Scientist: What is the target?

Colleague: A KTSC domain-containing protein from Xanthomonadales, possibly just one domain of it. The site spans a helical stretch, neighboring strands and loops, and offers both aromatic and positively charged side chains.

Scientist: Here is the target sequence: MITPSIPLKPVQSSQIAAIGHDPATSRMAIRFADKAGKRGALYHYSGVSADVFAALAGAESVGSHFYRHIKPHADLYPYTRIDETTATQATAAGQA

And this is the starting minibinder, 64 residues long: MSRFERLLRRFRKFLPRIERILEEAEDPMELYDYMKELEKEVDFEDFDDFFDFFWEMWRRWRRR

Computed backbone of the complex, before any changes:
């Protein structure tokens, strides 16, 4: 296990379920809301300073702020989708 | 007549593609990327407003 998990806090957003920040590594975790019956995807962003995270966390709409100011700038904030296979593999065995 | 109805009238020939996006997107990141690709062919005047509508449609969209 090379990448430690980042604790998530729920947010009041129809689009985003939870966000979290690790200031020591400048990483942000973001879990998206899912419709019904599906787990939302988890992503980790790099290069997210405390100021950037605070602006997102304090925004009137966390979802709109993310799609306007963070998502379009993958050069500034590279991201990786986190493979939740350890939990998902156990429940989704045999599923394609 | 609402602004949304004007956009739908302009986008009528793209409606099948919009339905496909609503069916195929599995998370909001995919939805955003598909809508950005569509924006290259359709002038959305205000993408952020349209994406909020599209997100709400996507949330209510049920797979058939």
């Amino acid at each position: 296990m090379i990448t430690p998990s980042i604790p998530l806090k729920p947010v009041q957003s129809s689009q985003i379920a939870a966000i979290g920040h690790d200031p020591a590594t400048s990483r942000m975790a973001i879990r998206f809301a899912d419709k019904a019956g599906k787990r939302g995807a988890l992503y980790h962003y790099s290069g997210v300073s405390a100021d950037v995270f605070a602006a997102l966390a304090g925004a009137e709409s966390v979802g709109s702020h993310f799609y306007r100011h963070i998502k379009p700038h993958a050069d500034l904030y590279p991201y990786t989708r986190i493979d939740e296979t350890t939990a998902t593999q156990a429940t989704a065995a045999g599923q394609a | 007549m609402s602004r949304f109805e004007r956009l739908l009238r302009r986008f009528r020939k793209f409606l099948p593609r919009i339905e496909r996006i609503l069916e195929e997107a599995e998370d909001p990141m995919e939805l955003y990327d598909y809508m950005k690709e569509l924006e290259k062919e359709v002038d959305f005047e205000d993408f952020d407003d349209f994406f909020d509508f599209f997100w709400e449609m996507w949330r209510r969209w049920r797979r058939r």

How do they meet?

Colleague: From the binder's second helix, M29 lies among target F32, Y43, F66, K71 and Y79, Y32 rests against target Y67 and K71, and D33 pairs with that lysine. From the third helix, D48 pairs with target R68 and W58 touches target K35. All the structures and binding effects here, however believable, are computed rather than measured.

Scientist: What does F51Y + W55M do?

Colleague: This mutant far outperforms the start in silico and becomes the best design so far. F51 only leaned on target Y67. Tyrosine keeps that contact and adds hydrogen bonds to target Q15 and the S64 backbone, plausibly through its hydroxyl. The slimmer M55 leaves target S14 but stays on Q15. The pose also shifts, letting the backbone of binder residues 22, 23 and 25 bond to target K35. The two mutations share the credit.

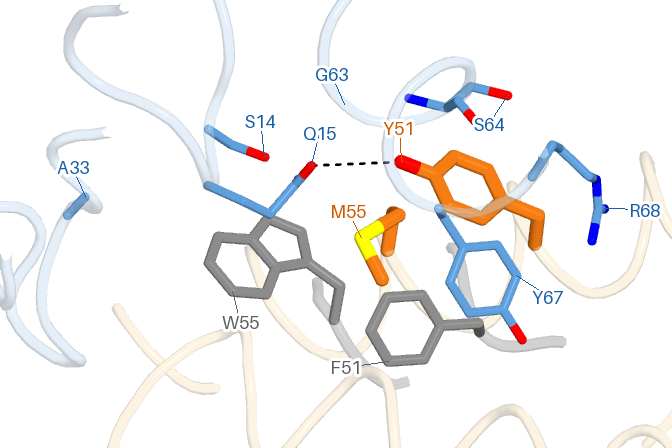
F51Y + W55M near target Q15, S64 and Y67, with old side chains gray, new ones orange and target residues blue. Here and below, any dashes link polar atoms that lie close in one sampled model; the text follows the consensus of the predictions, so the two can differ.

Scientist: On top of that, L22F + P28I + K36A?

Colleague: Predicted binding is much stronger, so all three are carried forward. The local contacts change little: F22 keeps the backbone bond to target K35, I28 covers target Q15 and F32 as proline did, and binder A36 holds target Y67 while letting go of P72. Elsewhere, binder Y32 gains a hydrogen bond to target Q15, F47 reaches target R68, and W61 reaches target K35. Removing a lysine near the target's positive K71 and R68 may help, but that effect isn't isolated.

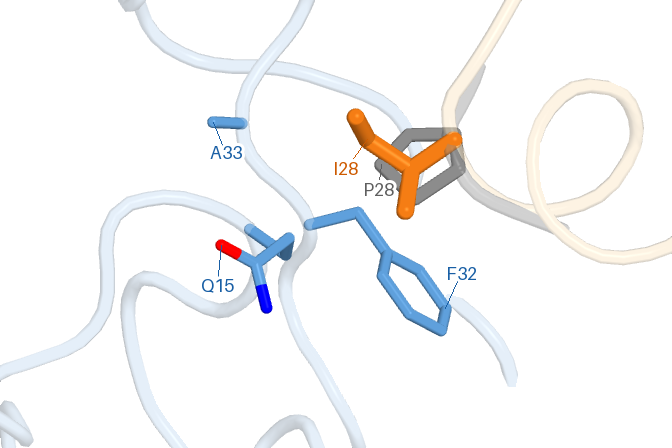
P28I beside target Q15, F32 and A33.

Scientist: And E39Y + W58I?

Colleague: It is predicted to bind far more weakly than the best design so far, and has no reliable placement on the target. E39 had hydrogen-bonded to target Y67 and formed a salt bridge with R68, while W58 lay against target K35. Tyrosine lacks the charge and isoleucine the broad ring, so either loss could matter.

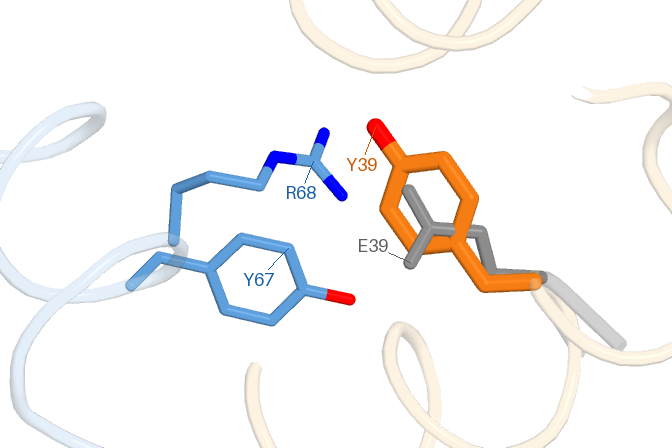
E39Y laid onto the earlier design's pose, with target Y67 and R68.

Scientist: How about E23N + E26L + F47Y?

Colleague: That mutant underperforms in silico. N23 loses the backbone bond to target K35, and L26, like the glutamate before it, only grazes that loop. Y47 stays against target R68 and adds a bond from its own backbone, but W61 and R62 come off target K35. Removing two acids near a lysine may cost some attraction.

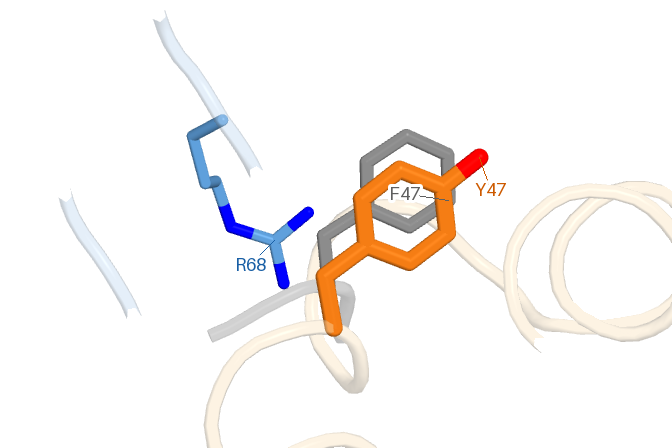
F47Y next to target R68.

Scientist: What happens with M35L + Y51H + W58Y?

Colleague: Predicted binding is weaker. L35 touches target Y67 just as methionine did. H51 bonds to target S64 but misses tyrosine's bonds to Q15 and the G63 backbone, and Y58 merely brushes target K35. The smaller rings seem to reach less of the site.

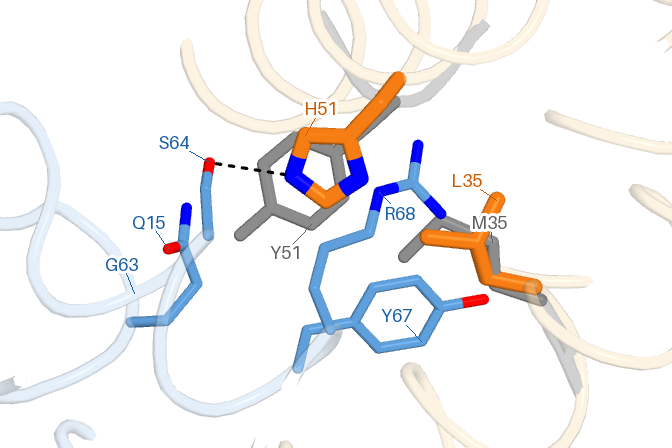
Y51H + M35L with target Q15, G63, S64 and Y67.

Scientist: And D33Q + W58T?

Colleague: It underperforms by a wide margin in silico. Q33 trades the salt bridge with target K71 for a hydrogen bond to Y79. T58 makes no lasting contact, and the backbone bonds from F22 and E23 to target K35 disappear. Tryptophan's broad face may help hold that lysine's long chain in place, though the lost charge could matter too.

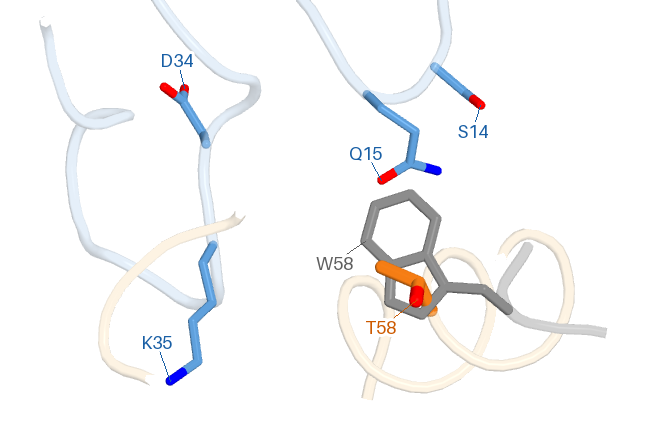
W58T near target S14, D34 and K35.

Scientist: What comes of F47Y + Y51Q + R62T?

Colleague: Much weaker predicted binding. Y47 leaves target R68. Q51 bonds to that arginine and still touches Y67, but gives up tyrosine's bonds to target Q15, G63 and S64. R62 had bonded to the target's S14 backbone and lain along K35, A36 and G37, all of which the short threonine misses.

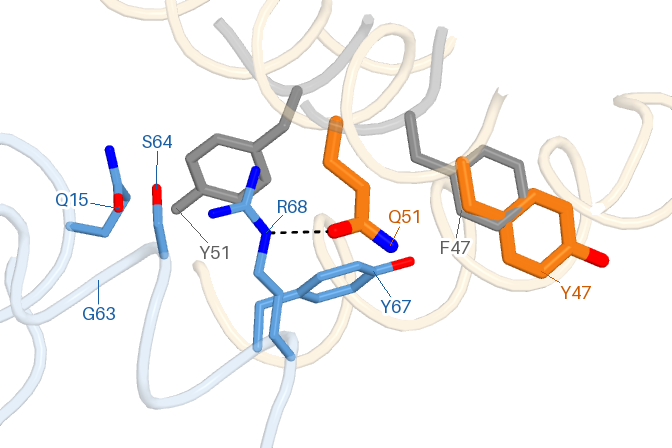
Y51Q + F47Y with target Q15, S64, Y67 and R68.

Scientist: How does Y32R + Y51F fare?

Colleague: It falls far behind in silico, and its position on the target is uncertain. Both binder tyrosines had bonded to target Q15 and the G63 backbone while resting against Y67. Phenylalanine cannot make those side-chain bonds, and arginine would bring a positive charge close to target K71, which is probably unfavorable.

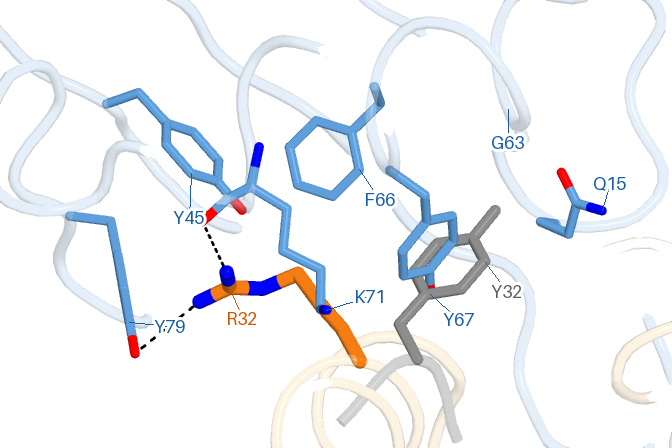
Y32R among target Q15, F66, Y67 and K71.

Scientist: What about M29W + R59T?

Colleague: The mutant is predicted to bind much more weakly. W29 keeps methionine's neighbors in the target's aromatic cluster and adds a hydrogen bond to Y45. T59, however, loses arginine's bond to target S14, and R62 slips off S14 and K35. The bulky ring may disturb the fit, or the shorter residue 59 may be responsible.

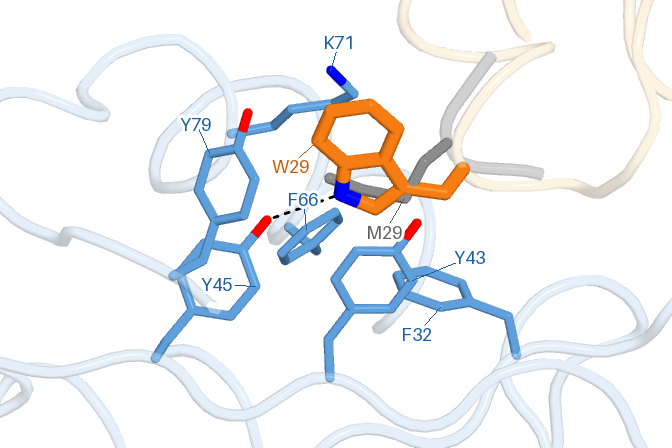
M29W among target F32, Y43, Y45, F66 and Y79.

Scientist: And E23R + M29A + R62Y?

Colleague: Predicted binding is far weaker. A29 touches only target Y43, presumably leaving a gap where methionine lay. R23 loses the backbone bond to target K35 and puts like charges near each other. Y62 bonds to that lysine but abandons the target's S14, A36 and G37.

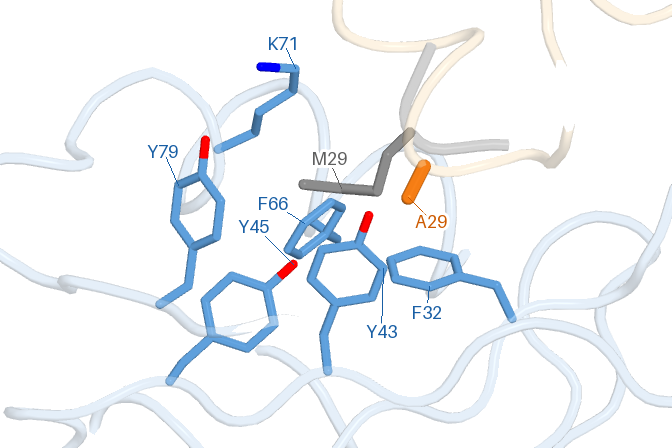
M29A with target F32, Y43, F66 and Y79.

Scientist: What is predicted for I28T + M29E + Y51F?

Colleague: It underperforms greatly in silico. T28 keeps isoleucine's contacts and bonds to the target's A33 backbone. E29 gains a salt bridge with target K71 and a bond to Y45, but leaves F66 and Y79. F51 stays against target S64 and Y67 without tyrosine's hydrogen bonds. The new polar contacts may not repay the loss of that hydroxyl and the cost of placing a charge among aromatic rings.

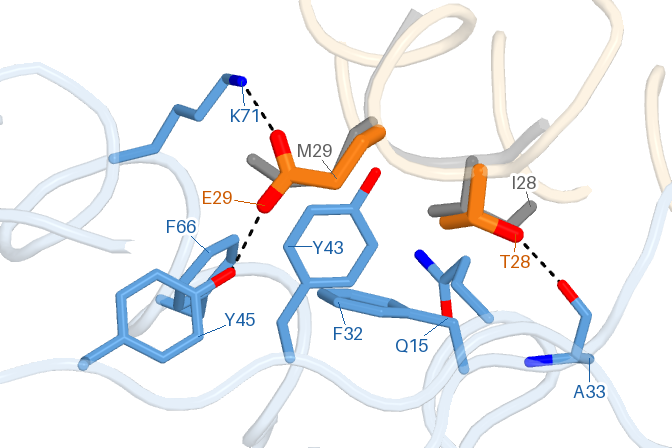
M29E + I28T near target F32, A33, Y45 and K71.

Scientist: How about D27N + Y51S?

Colleague: It is predicted to bind far more weakly, with no dependable binding arrangement. D27 only skimmed target Y43, so position 51 is the likelier cause. Serine has a hydroxyl, but no ring to cover target Y67 or carry that hydroxyl out toward G63 and S64.

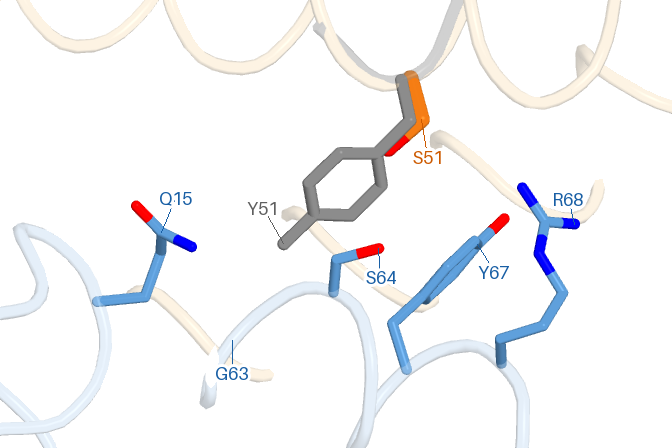
Y51S laid onto the earlier design's pose, with target G63, S64 and Y67.

Scientist: And E39K + R62G?

Colleague: That gives much weaker predicted binding. K39 hardly reaches target Y67, and its positive charge replaces the acid that paired with R68. G62 has no side chain to lay along the target's K35 loop, and the bond to the S14 backbone is gone.

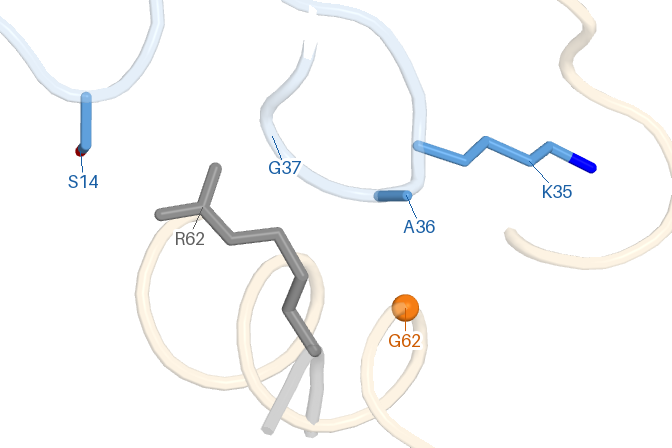
R62G beside target S14, K35, A36 and G37.

Scientist: What does F22Y + R59K + R62N do?

Colleague: It underperforms in silico. Y22 preserves the backbone bond to target K35. K59 keeps arginine's charge but not its bond to target S14, suggesting that charge alone is insufficient there. N62 bonds to the target's K35 backbone in place of arginine's wider contacts, and W61 loses touch with that lysine.

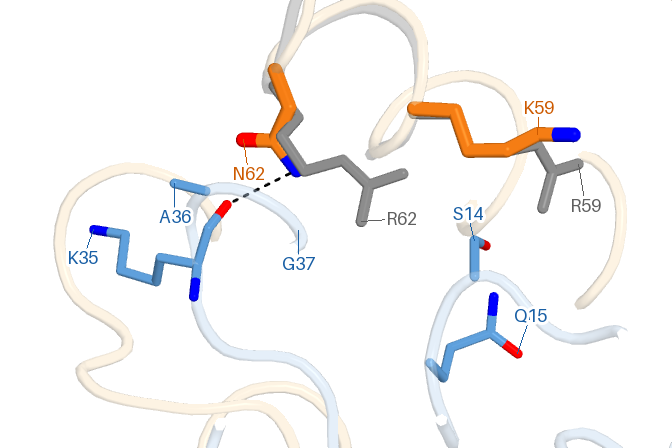
R62N + R59K near target S14, K35 and G37.

Scientist: And I28T + Y32I + Y51S?

Colleague: Predicted binding is far weaker, and the binder cannot be placed with any certainty. Threonine makes the contact with target F32 more polar, while the other mutations remove both tyrosines that rested on target Y67 and bonded to the G63 backbone. Short replacements probably cannot do both jobs.

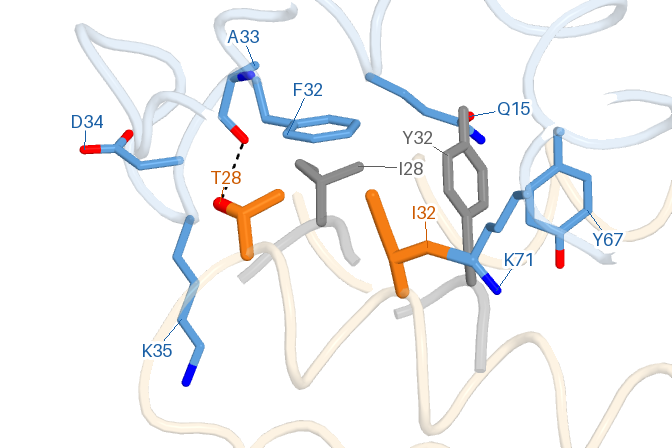
Y32I + I28T with target Q15, F32, Y67 and K71.

Scientist: What about F22Y + R59L?

Colleague: This one is predicted to bind more weakly. Y22 again keeps its backbone bond to target K35. L59 still touches target S14, but its nonpolar side chain cannot hydrogen-bond. Binder E23 also loses its bond to target K35, and I28 leaves target Q15. Every replacement for R59 has lost the S14 bond, which may contribute, though none came alone.

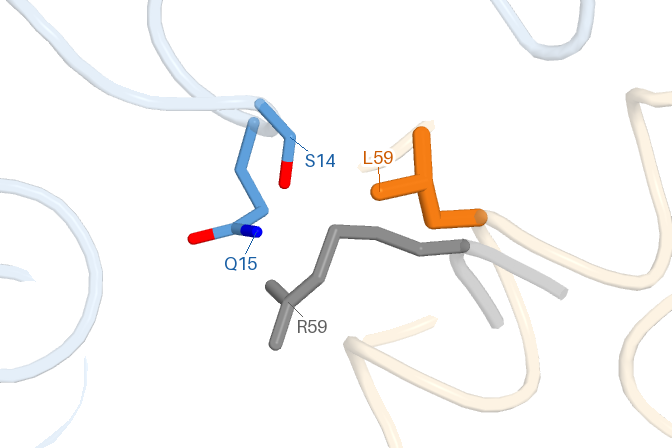
R59L beside target S14 and Q15.

Scientist: How does M29Y + R62A compare?

Colleague: It substantially underperforms in silico. Y29 gains a bond to target Y45 but loses Y79, while A62 drops the bond to target S14 and scarcely meets K35. Tryptophan, glutamate and now tyrosine at position 29 all reach target Y45, yet none of those mutants comes out ahead.

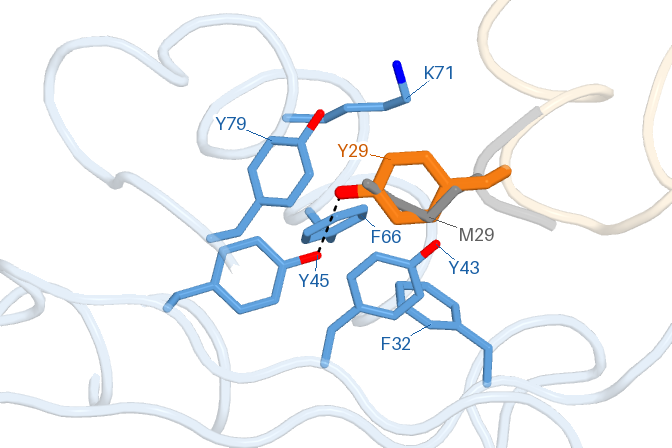
M29Y among target F32, Y43, Y45 and Y79.

Scientist: And F22W + E26Y + M29W?

Colleague: Much weaker predicted binding, without a trustworthy pose. F22 had bonded to target K35 through its backbone, E26 had grazed it, and M29 had sat in the aromatic cluster. Three larger side chains might crowd this end of the binder, but the structure is too uncertain to tell.

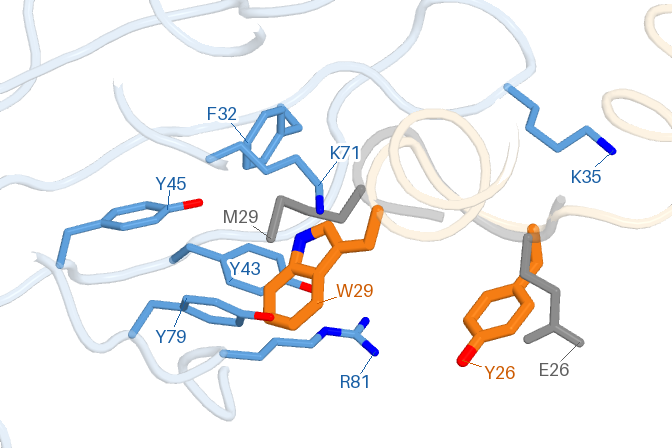
M29W + E26Y laid onto the earlier design's pose, with target F32, K35, Y43 and Y79.

Scientist: What happens with L8K + D27G?

Colleague: It outperforms the best design so far in silico, and both mutations are kept. Neither leucine nor lysine at position 8 makes a lasting target contact. In the binder's loop, D27 skimmed target Y43 and G27 skims K35, while R62 loses its contact with that lysine. These contacts don't explain the gain, although glycine might let the loop bend more easily.

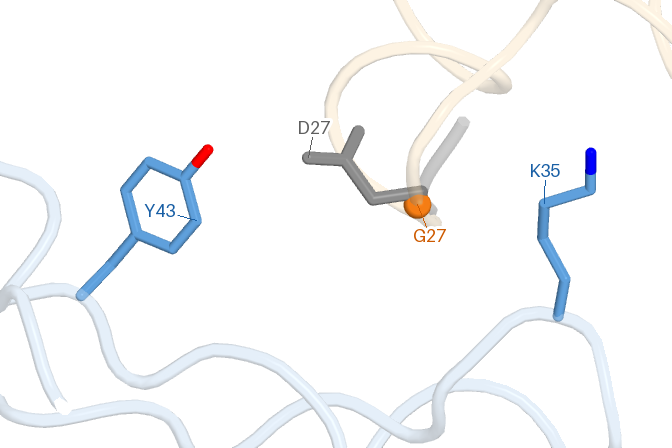
D27G near target K35 and Y43.

Scientist: Which design is best overall?

Colleague: That last one, with L8K + L22F + D27G + P28I + K36A + F51Y + W55M relative to the start. It is predicted to bind far more tightly than the start, and its modelled interface is confident.

Its sequence is: MSRFERLKRRFRKFLPRIERIFEEAEGIMELYDYMAELEKEVDFEDFDDFYDFFMEMWRRWRRR

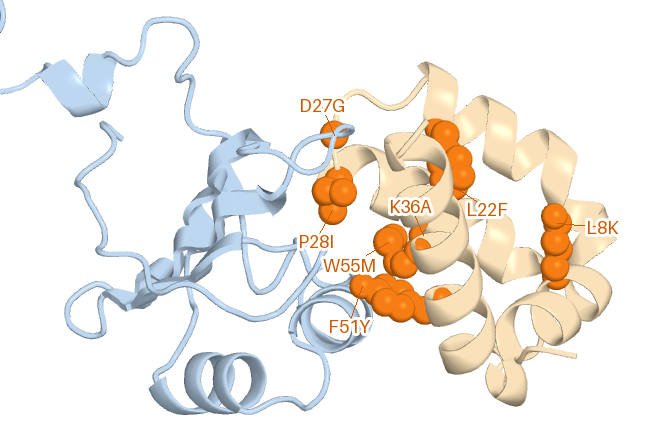
The whole final complex, with the target pale blue, the binder pale orange and side chains that differ from the start as orange spheres.

Scientist: So what does this target want from a binder?

Colleague: Since the mutations came in groups, single preferences are inferences. The predictions favor tyrosines at binder positions 32 and 51, with rings against target Y67 and hydrogen bonds to the backbone around G63 and S64. They favor a flexible, nonpolar methionine at 29 in the cluster of target F32, Y43, F66 and Y79, with I28 and M55 covering target Q15.

Around that core, they favor acids at binder 33, 39 and 48, near target K71, Y67 and R68, and a small alanine at 36. Target K35 is held by the backbone of binder residues 22, 23 and 25 and by tryptophans at 58 and 61, while long arginines at 59 and 62 bond to target S14.

They disfavor shrinking those tyrosines, W58 or the arginines, making position 29 tiny, charged or aromatic, and putting positive charge at 23, 32 or 39. An extra hydrogen bond is not enough to justify a mutation that gives up these contacts.